Student: What is the target, and where does the binder sit?

Tutor: It is a Streptomycetaceae permease, possibly just one domain. The binder, a nanobody, covers a patch of strands and loops mixing hydrophobic and charged side chains. All structures and outcomes here come from computation, not measurement.

Student: The target sequence is MEDPGPRAVYLLFSEPTRPFGDDPTLDFLVKARGQWVAIETLVRTWDGDGLDTFLSSLAEDFRGWEGSRAWRSLERDLTLSAEHRPGGYVQVTWGIHDRPPSEEWHFETTTVHAAGEEMRNLAAEFRTFLTSTVE

The starting nanobody, numbered sequentially, is QVQLVESGGALVQPGGSLRLSCAASGFSISDYISRWYRQAPGKEREWVAGMASDPSRISYEDSVKGRFTISRDDARNTVYLQMNSLKPEDTAVYYCNVDLGEQYWGQGTQVTVSS

Each step is compared with the reference, the best design so far. What does Arg35→Gln/Arg57→His do?

Tutor: Binder Arg35 packs against target Phe20, forms a salt bridge with Asp23 and hydrogen-bonds to Thr25. Binder Arg57 lies against target Trp46 and Leu74 and pairs with Asp49. Predicted binding is weaker, with no reliable pose. Losing both salt bridges is a plausible cause.

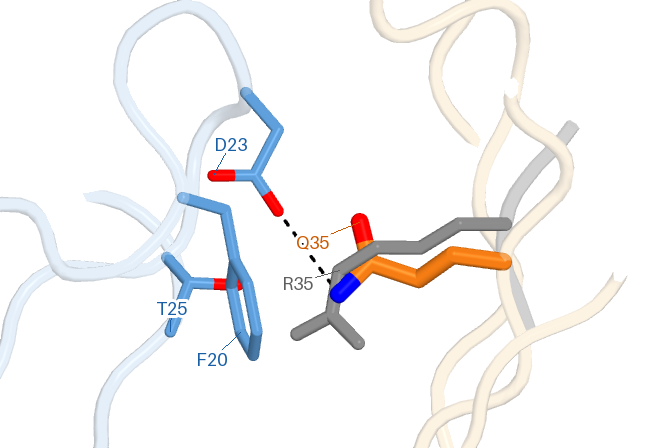
Arg35→Gln near Phe20, Asp23 and Thr25, with the old side chain gray, the new one orange and target residues blue. Only one of the repeated predictions is pictured each time, with dashes for its possible hydrogen bonds; the text counts only contacts that most of the models share.

Student: And Arg35→Ser/Arg57→Leu?

Tutor: The same arginine contacts are at stake, and predicted affinity falls. No convincing complex emerges, perhaps because neither replacement offers the target's aspartates a positive charge.

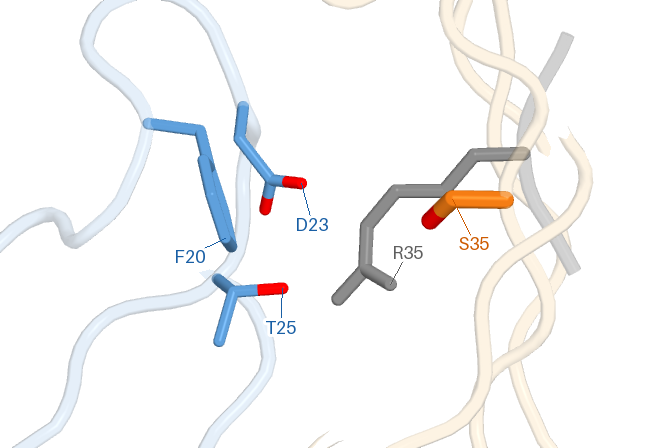
Arg35→Ser near target Phe20, Asp23 and Thr25.

Student: What about Arg57→Asn/Ser59→Gly?

Tutor: Beside Arg57 in CDR2, Ser59 touches target Pro24 and Trp46. The pair is predicted to be harmful, and the pose is uncertain. Both substitutions shorten side chains covering Trp46, though their effects cannot be separated.

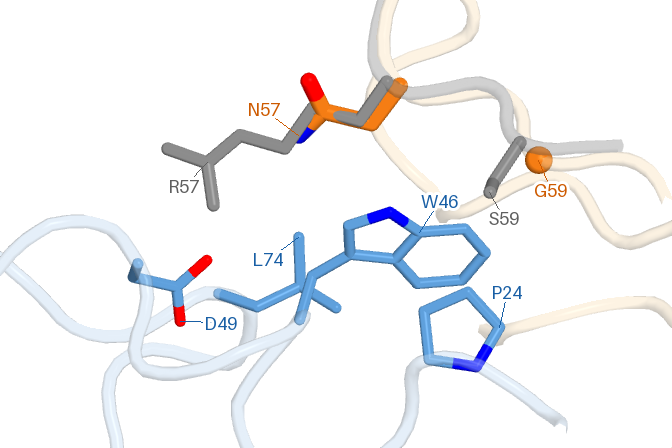
Arg57→Asn/Ser59→Gly near target Pro24, Trp46, Asp49 and Leu74.

Student: How does Gly50→Leu fare?

Tutor: Gly50 in CDR2 only grazes target Trp46. The substitution is predicted to be harmless, but no improvement. Leucine packs against Trp46, while binder Ile33 loses that contact and binder Arg35 and Trp47 lose some interactions with target Asp23. The changes may cancel.

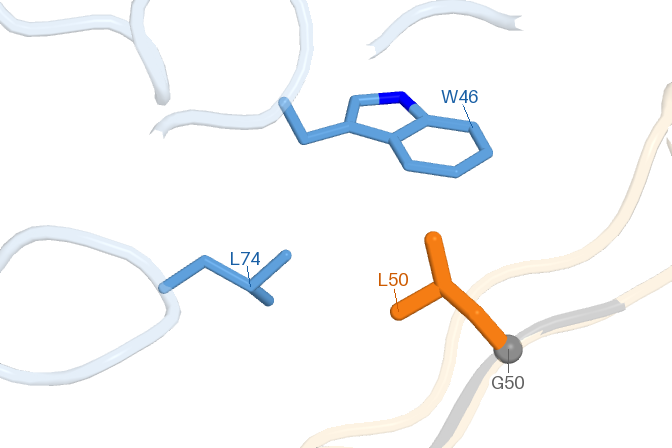
Gly50→Leu near target Trp46 and Leu74, with the old binder laid onto the new pose.

Student: And Ser56→Asp/Leu100→Phe?

Tutor: Neither Ser56 in CDR2 nor Leu100 in CDR3 touches the target consistently. Predicted affinity rises, making this the reference. The new residues also lack steady contacts, but binder Tyr32 reaches target Pro101, Ile33 reaches Glu75, and Asp54 forms a salt bridge with Arg72. Some packing on target Trp46 and Asp22 goes. The benefit seems indirect and cannot be assigned to either substitution.

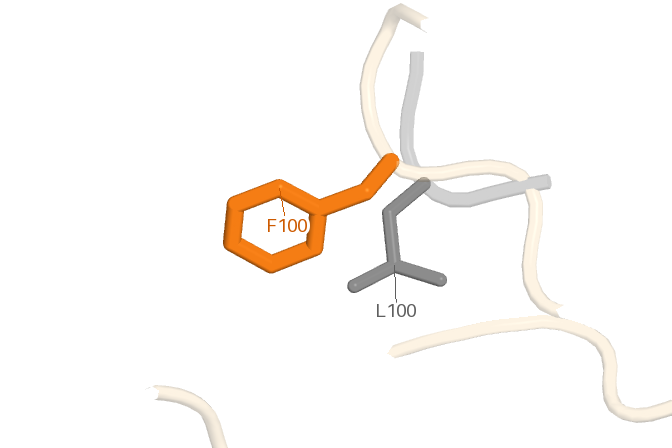
Leu100→Phe, with no target residue close enough to draw.

Student: What follows from Tyr32→Leu/Ile58→Val?

Tutor: Tyr32 in CDR1 rests on target Pro101, and Ile58 in CDR2 brushes Trp46. Predicted binding is much weaker, without a trustworthy pose. Aromatic rings pack well against proline, so losing tyrosine may matter, but valine could contribute too.

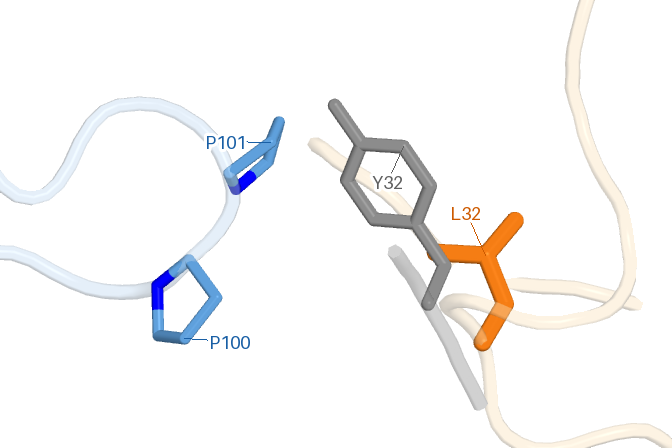
Tyr32→Leu near target Pro100 and Pro101.

Student: What about Ser59→Ile?

Tutor: In this reference, Ser59 touches target Trp46. The substitution is predicted to be helpful and is carried forward. Isoleucine packs against both Pro24 and Trp46, and its hydrocarbon probably suits those rings better than a hydroxyl does. The gain comes despite binder Tyr32 leaving target Pro101 and Arg57 losing its salt bridge to Asp49.

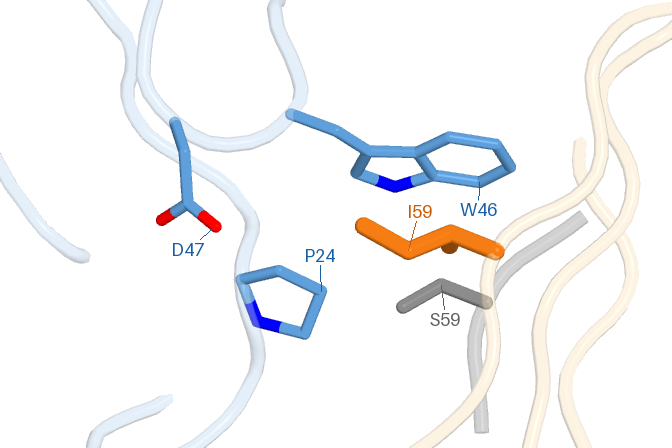
Ser59→Ile near target Pro24, Trp46 and Asp47.

Student: And Ala52→Pro?

Tutor: Ala52 in CDR2 sits against target Leu74. Predicted affinity falls. Proline adds packing on Trp46, and binder Arg57 regains target Asp49, so the contacts do not explain the decline. Proline may crowd or constrain the loop.

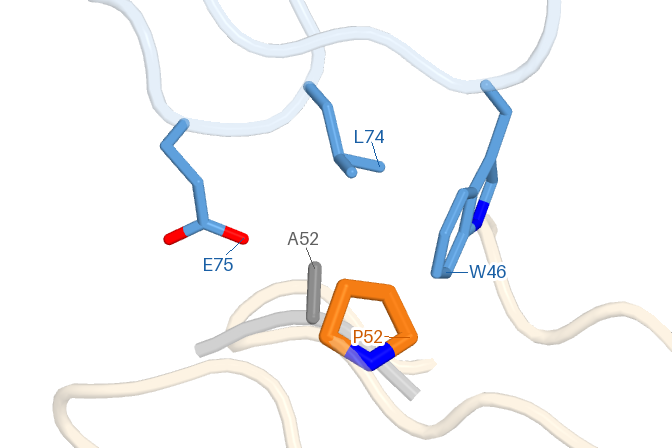
Ala52→Pro near target Trp46, Leu74 and Glu75.

Student: What happens with Ala52→Pro/Ile59→Ser?

Tutor: Ala52 touches target Leu74, while Ile59 covers Pro24 and Trp46. This is predicted to be very harmful. Proline again meets Trp46 and Leu74, but serine only skims Pro24 and Trp46. Despite gains elsewhere, binder Ser53 loses its hydrogen bonds to target Glu75, and Asp31 leaves Pro101. The drop exceeds that with proline alone, supporting the value of Ile59.

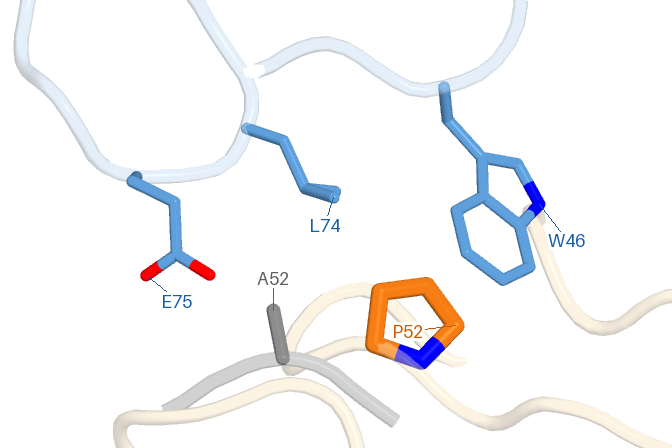
Ala52→Pro near target Trp46, Leu74 and Glu75.

Student: How about Arg57→Lys?

Tutor: Arg57 now packs against target Arg72 and Leu74 and hydrogen-bonds to Arg72's backbone. With lysine, predicted binding is weaker. It keeps Leu74 and stays near Arg72's like charge, but loses the hydrogen bond and packing there. Arginine's flat, hydrogen-bonding guanidinium group apparently offers more than charge.

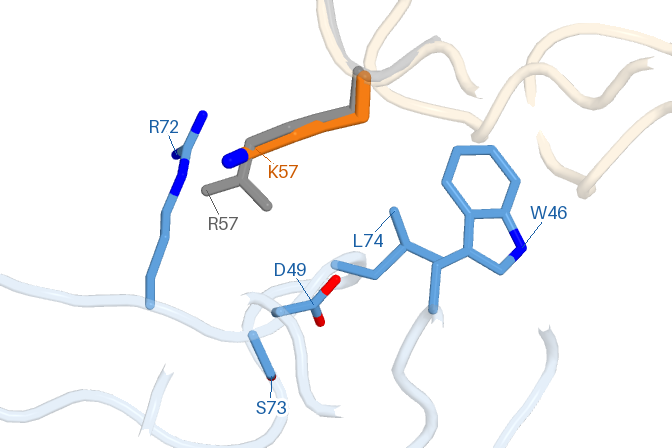
Arg57→Lys near target Trp46, Asp49, Arg72, Ser73 and Leu74.

Student: And Ile33→Met?

Tutor: Ile33 in CDR1 nestles against target Arg44, Leu74 and Glu75. The substitution is predicted to be harmful. Methionine trades those contacts for Trp46, and binder Arg35 loses its hydrogen bond to target Thr25. A flexible, unbranched chain probably fits less well.

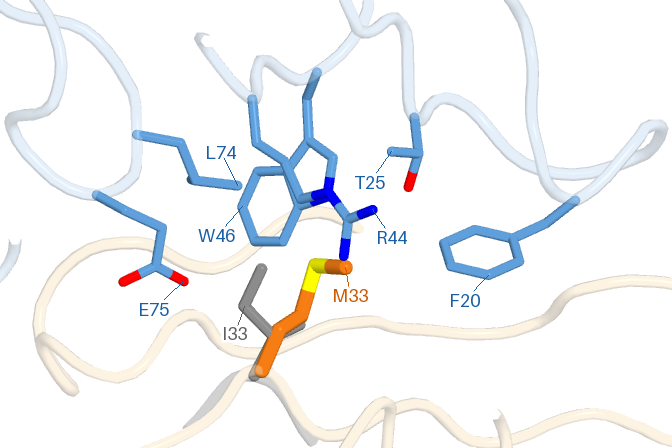
Ile33→Met near target Phe20, Thr25, Arg44, Trp46, Leu74 and Glu75.

Student: What does Ile33→Lys/Arg35→His do?

Tutor: It replaces that same isoleucine and the arginine engaging target Phe20, Asp23 and Thr25. Predicted affinity falls steeply, and no pose is dependable. Lysine may be repelled by target Arg44, while the shorter, mostly neutral histidine would pair poorly with Asp23.

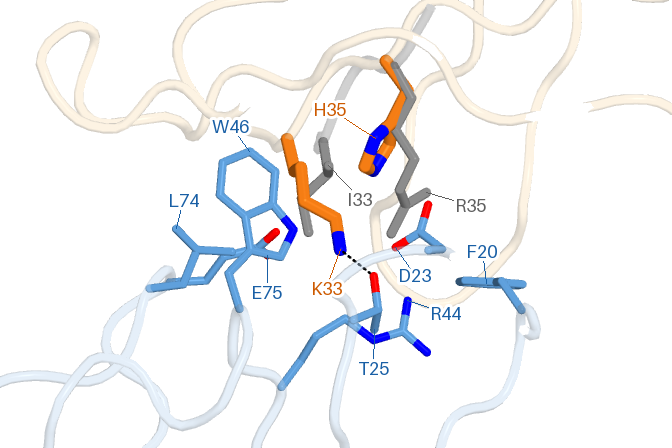
Ile33→Lys/Arg35→His near target Phe20, Asp23, Thr25, Arg44, Trp46, Leu74 and Glu75.

Student: And Gly50→Asp/Ile59→Phe?

Tutor: Gly50 hardly reaches target Trp46, whereas Ile59 lies against it and Pro24. Predicted binding is far weaker, with the placement unresolved. Burying a carboxylate could be costly, or phenylalanine could be too bulky.

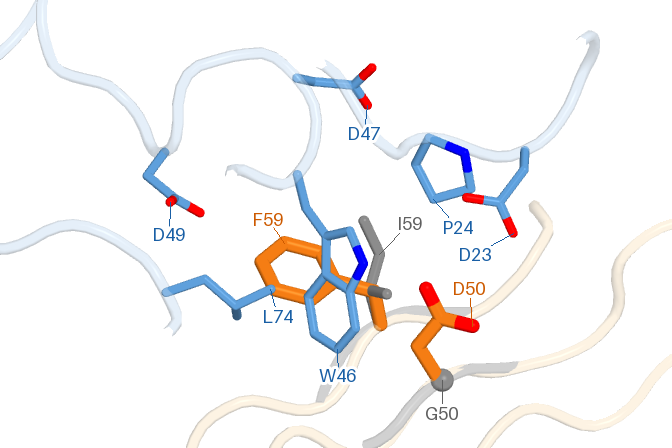
Gly50→Asp/Ile59→Phe, laid onto the earlier design's pose, near target Asp23, Pro24, Trp46, Asp47, Asp49 and Leu74.

Student: What about Ile33→His?

Tutor: Ile33's packing on target Arg44, Leu74 and Glu75 is again in play. Predicted affinity falls sharply. Histidine touches Trp46, Leu74 and Glu75 and hydrogen-bonds to Glu75, but misses Arg44. Binder Arg57 regains target Asp49, yet Ser53 loses Glu75 and Asp31 loses Pro101. The polar ring may displace better interactions.

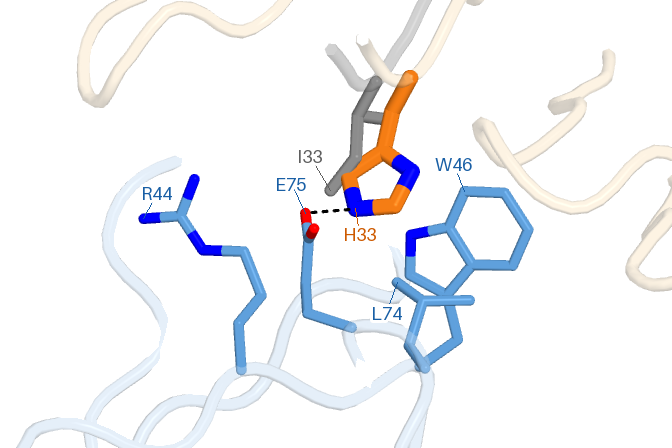
Ile33→His near target Arg44, Trp46, Leu74 and Glu75.

Student: How does Ala52→Leu fare?

Tutor: Alanine's methyl group meets target Leu74. The substitution is predicted to be very harmful, and no credible pose results. There is probably too little room for leucine.

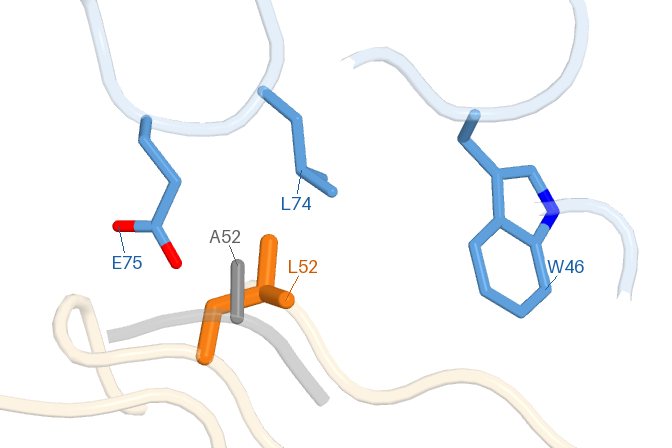
Ala52→Leu near target Trp46, Leu74 and Glu75.

Student: And Ile33→Thr?

Tutor: This replaces the side chain lying against target Arg44, Leu74 and Glu75, and predicted binding is much weaker. Threonine touches Trp46 and hydrogen-bonds to Glu75, but gives up isoleucine's packing. Binder Arg57 recovers target Asp49, while Ser53 loses its backbone hydrogen bond to Glu75. Branching seems insufficient without isoleucine's hydrophobic bulk.

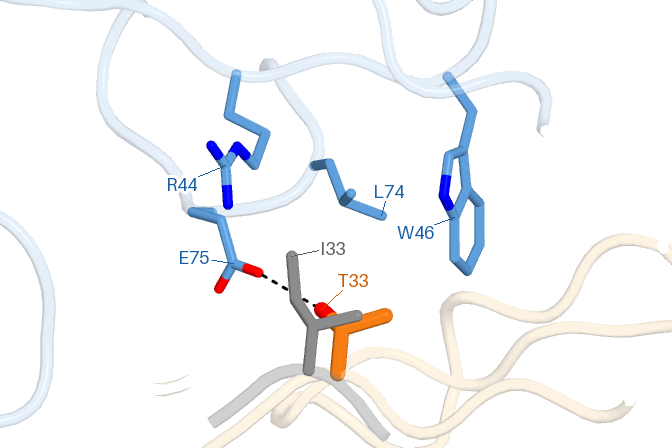
Ile33→Thr near target Arg44, Trp46, Leu74 and Glu75.

Student: What about Ala52→Gly?

Tutor: It removes the methyl group resting on target Leu74. Predicted affinity rises, and this becomes the reference. Glycine only brushes Trp46, Leu74 and Glu75, but binder Ile33 and Arg35 now pack against target Trp46, and Arg57 pairs with Asp49. Extra room or flexibility probably lets its neighbors settle, consistent with the proline and leucine results.

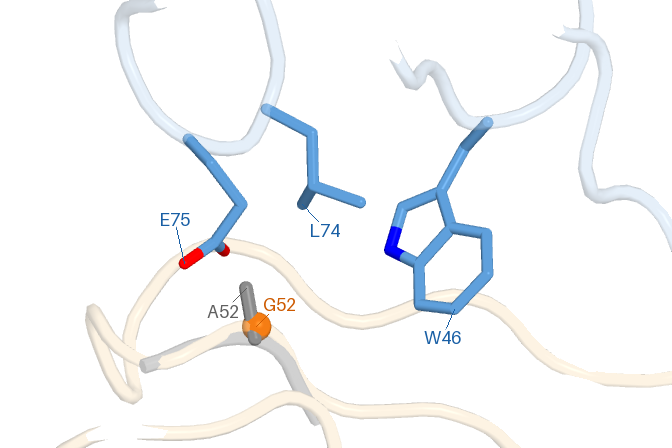
Ala52→Gly near target Trp46, Leu74 and Glu75.

Student: And Ile58→Ala?

Tutor: Ile58 makes only glancing contact with target Trp46. The substitution is predicted to be harmful. Alanine has no steady target contact, and binder Arg35 loses its packing on Trp46. Ile58 may support the shape of the binding surface.

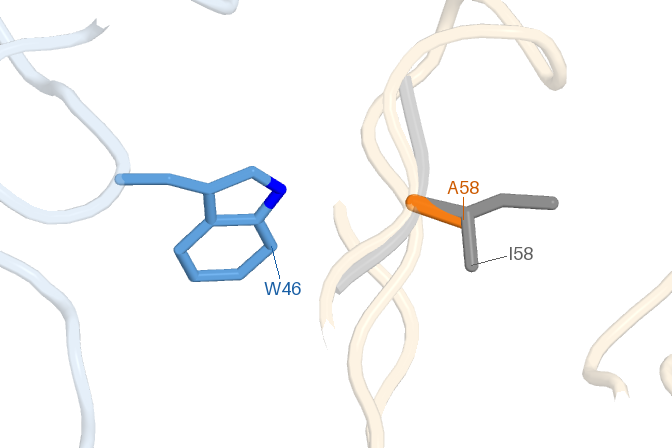
Ile58→Ala near target Trp46.

Student: Which design is best overall?

Tutor: The one carrying Ala52→Gly/Ser56→Asp/Ser59→Ile/Leu100→Phe. Its predicted binding is much stronger than the starting design's, with a confidently modelled interface.

Its sequence is QVQLVESGGALVQPGGSLRLSCAASGFSISDYISRWYRQAPGKEREWVAGMGSDPDRIIYEDSVKGRFTISRDDARNTVYLQMNSLKPEDTAVYYCNVDFGEQYWGQGTQVTVSS

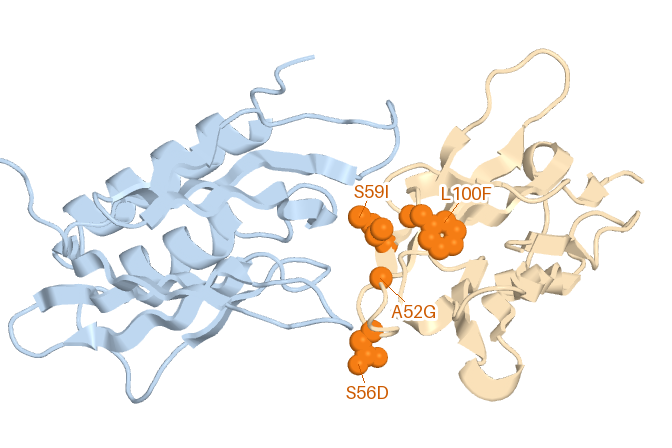
The whole final complex, with the target pale blue, the binder pale orange and side chains that differ from the start as orange spheres.

Student: So what does this target want from a binder?

Tutor: The predictions favor hydrophobic packing around target Trp46 and Leu74, ringed by polar partners. On the binder, that means isoleucine at 33 and 59, glycine at 52 to leave room, and Ile58 as likely support. Arg57 engages target Asp49 and Arg72's backbone. Arg35 engages target Asp23 and Thr25, though it is never changed alone.

Around that core, binder Ser53 hydrogen-bonds to target Glu75, Asp54 pairs with Arg72, and Asp99 pairs with Arg44. Asp56 and Phe100 are favored as a pair, apparently indirectly.

The predictions argue against larger residues at 52, polar residues or methionine at 33, serine at 59, and replacing Arg57, even with lysine. They also caution against chasing added contacts that cost the neighboring residues theirs.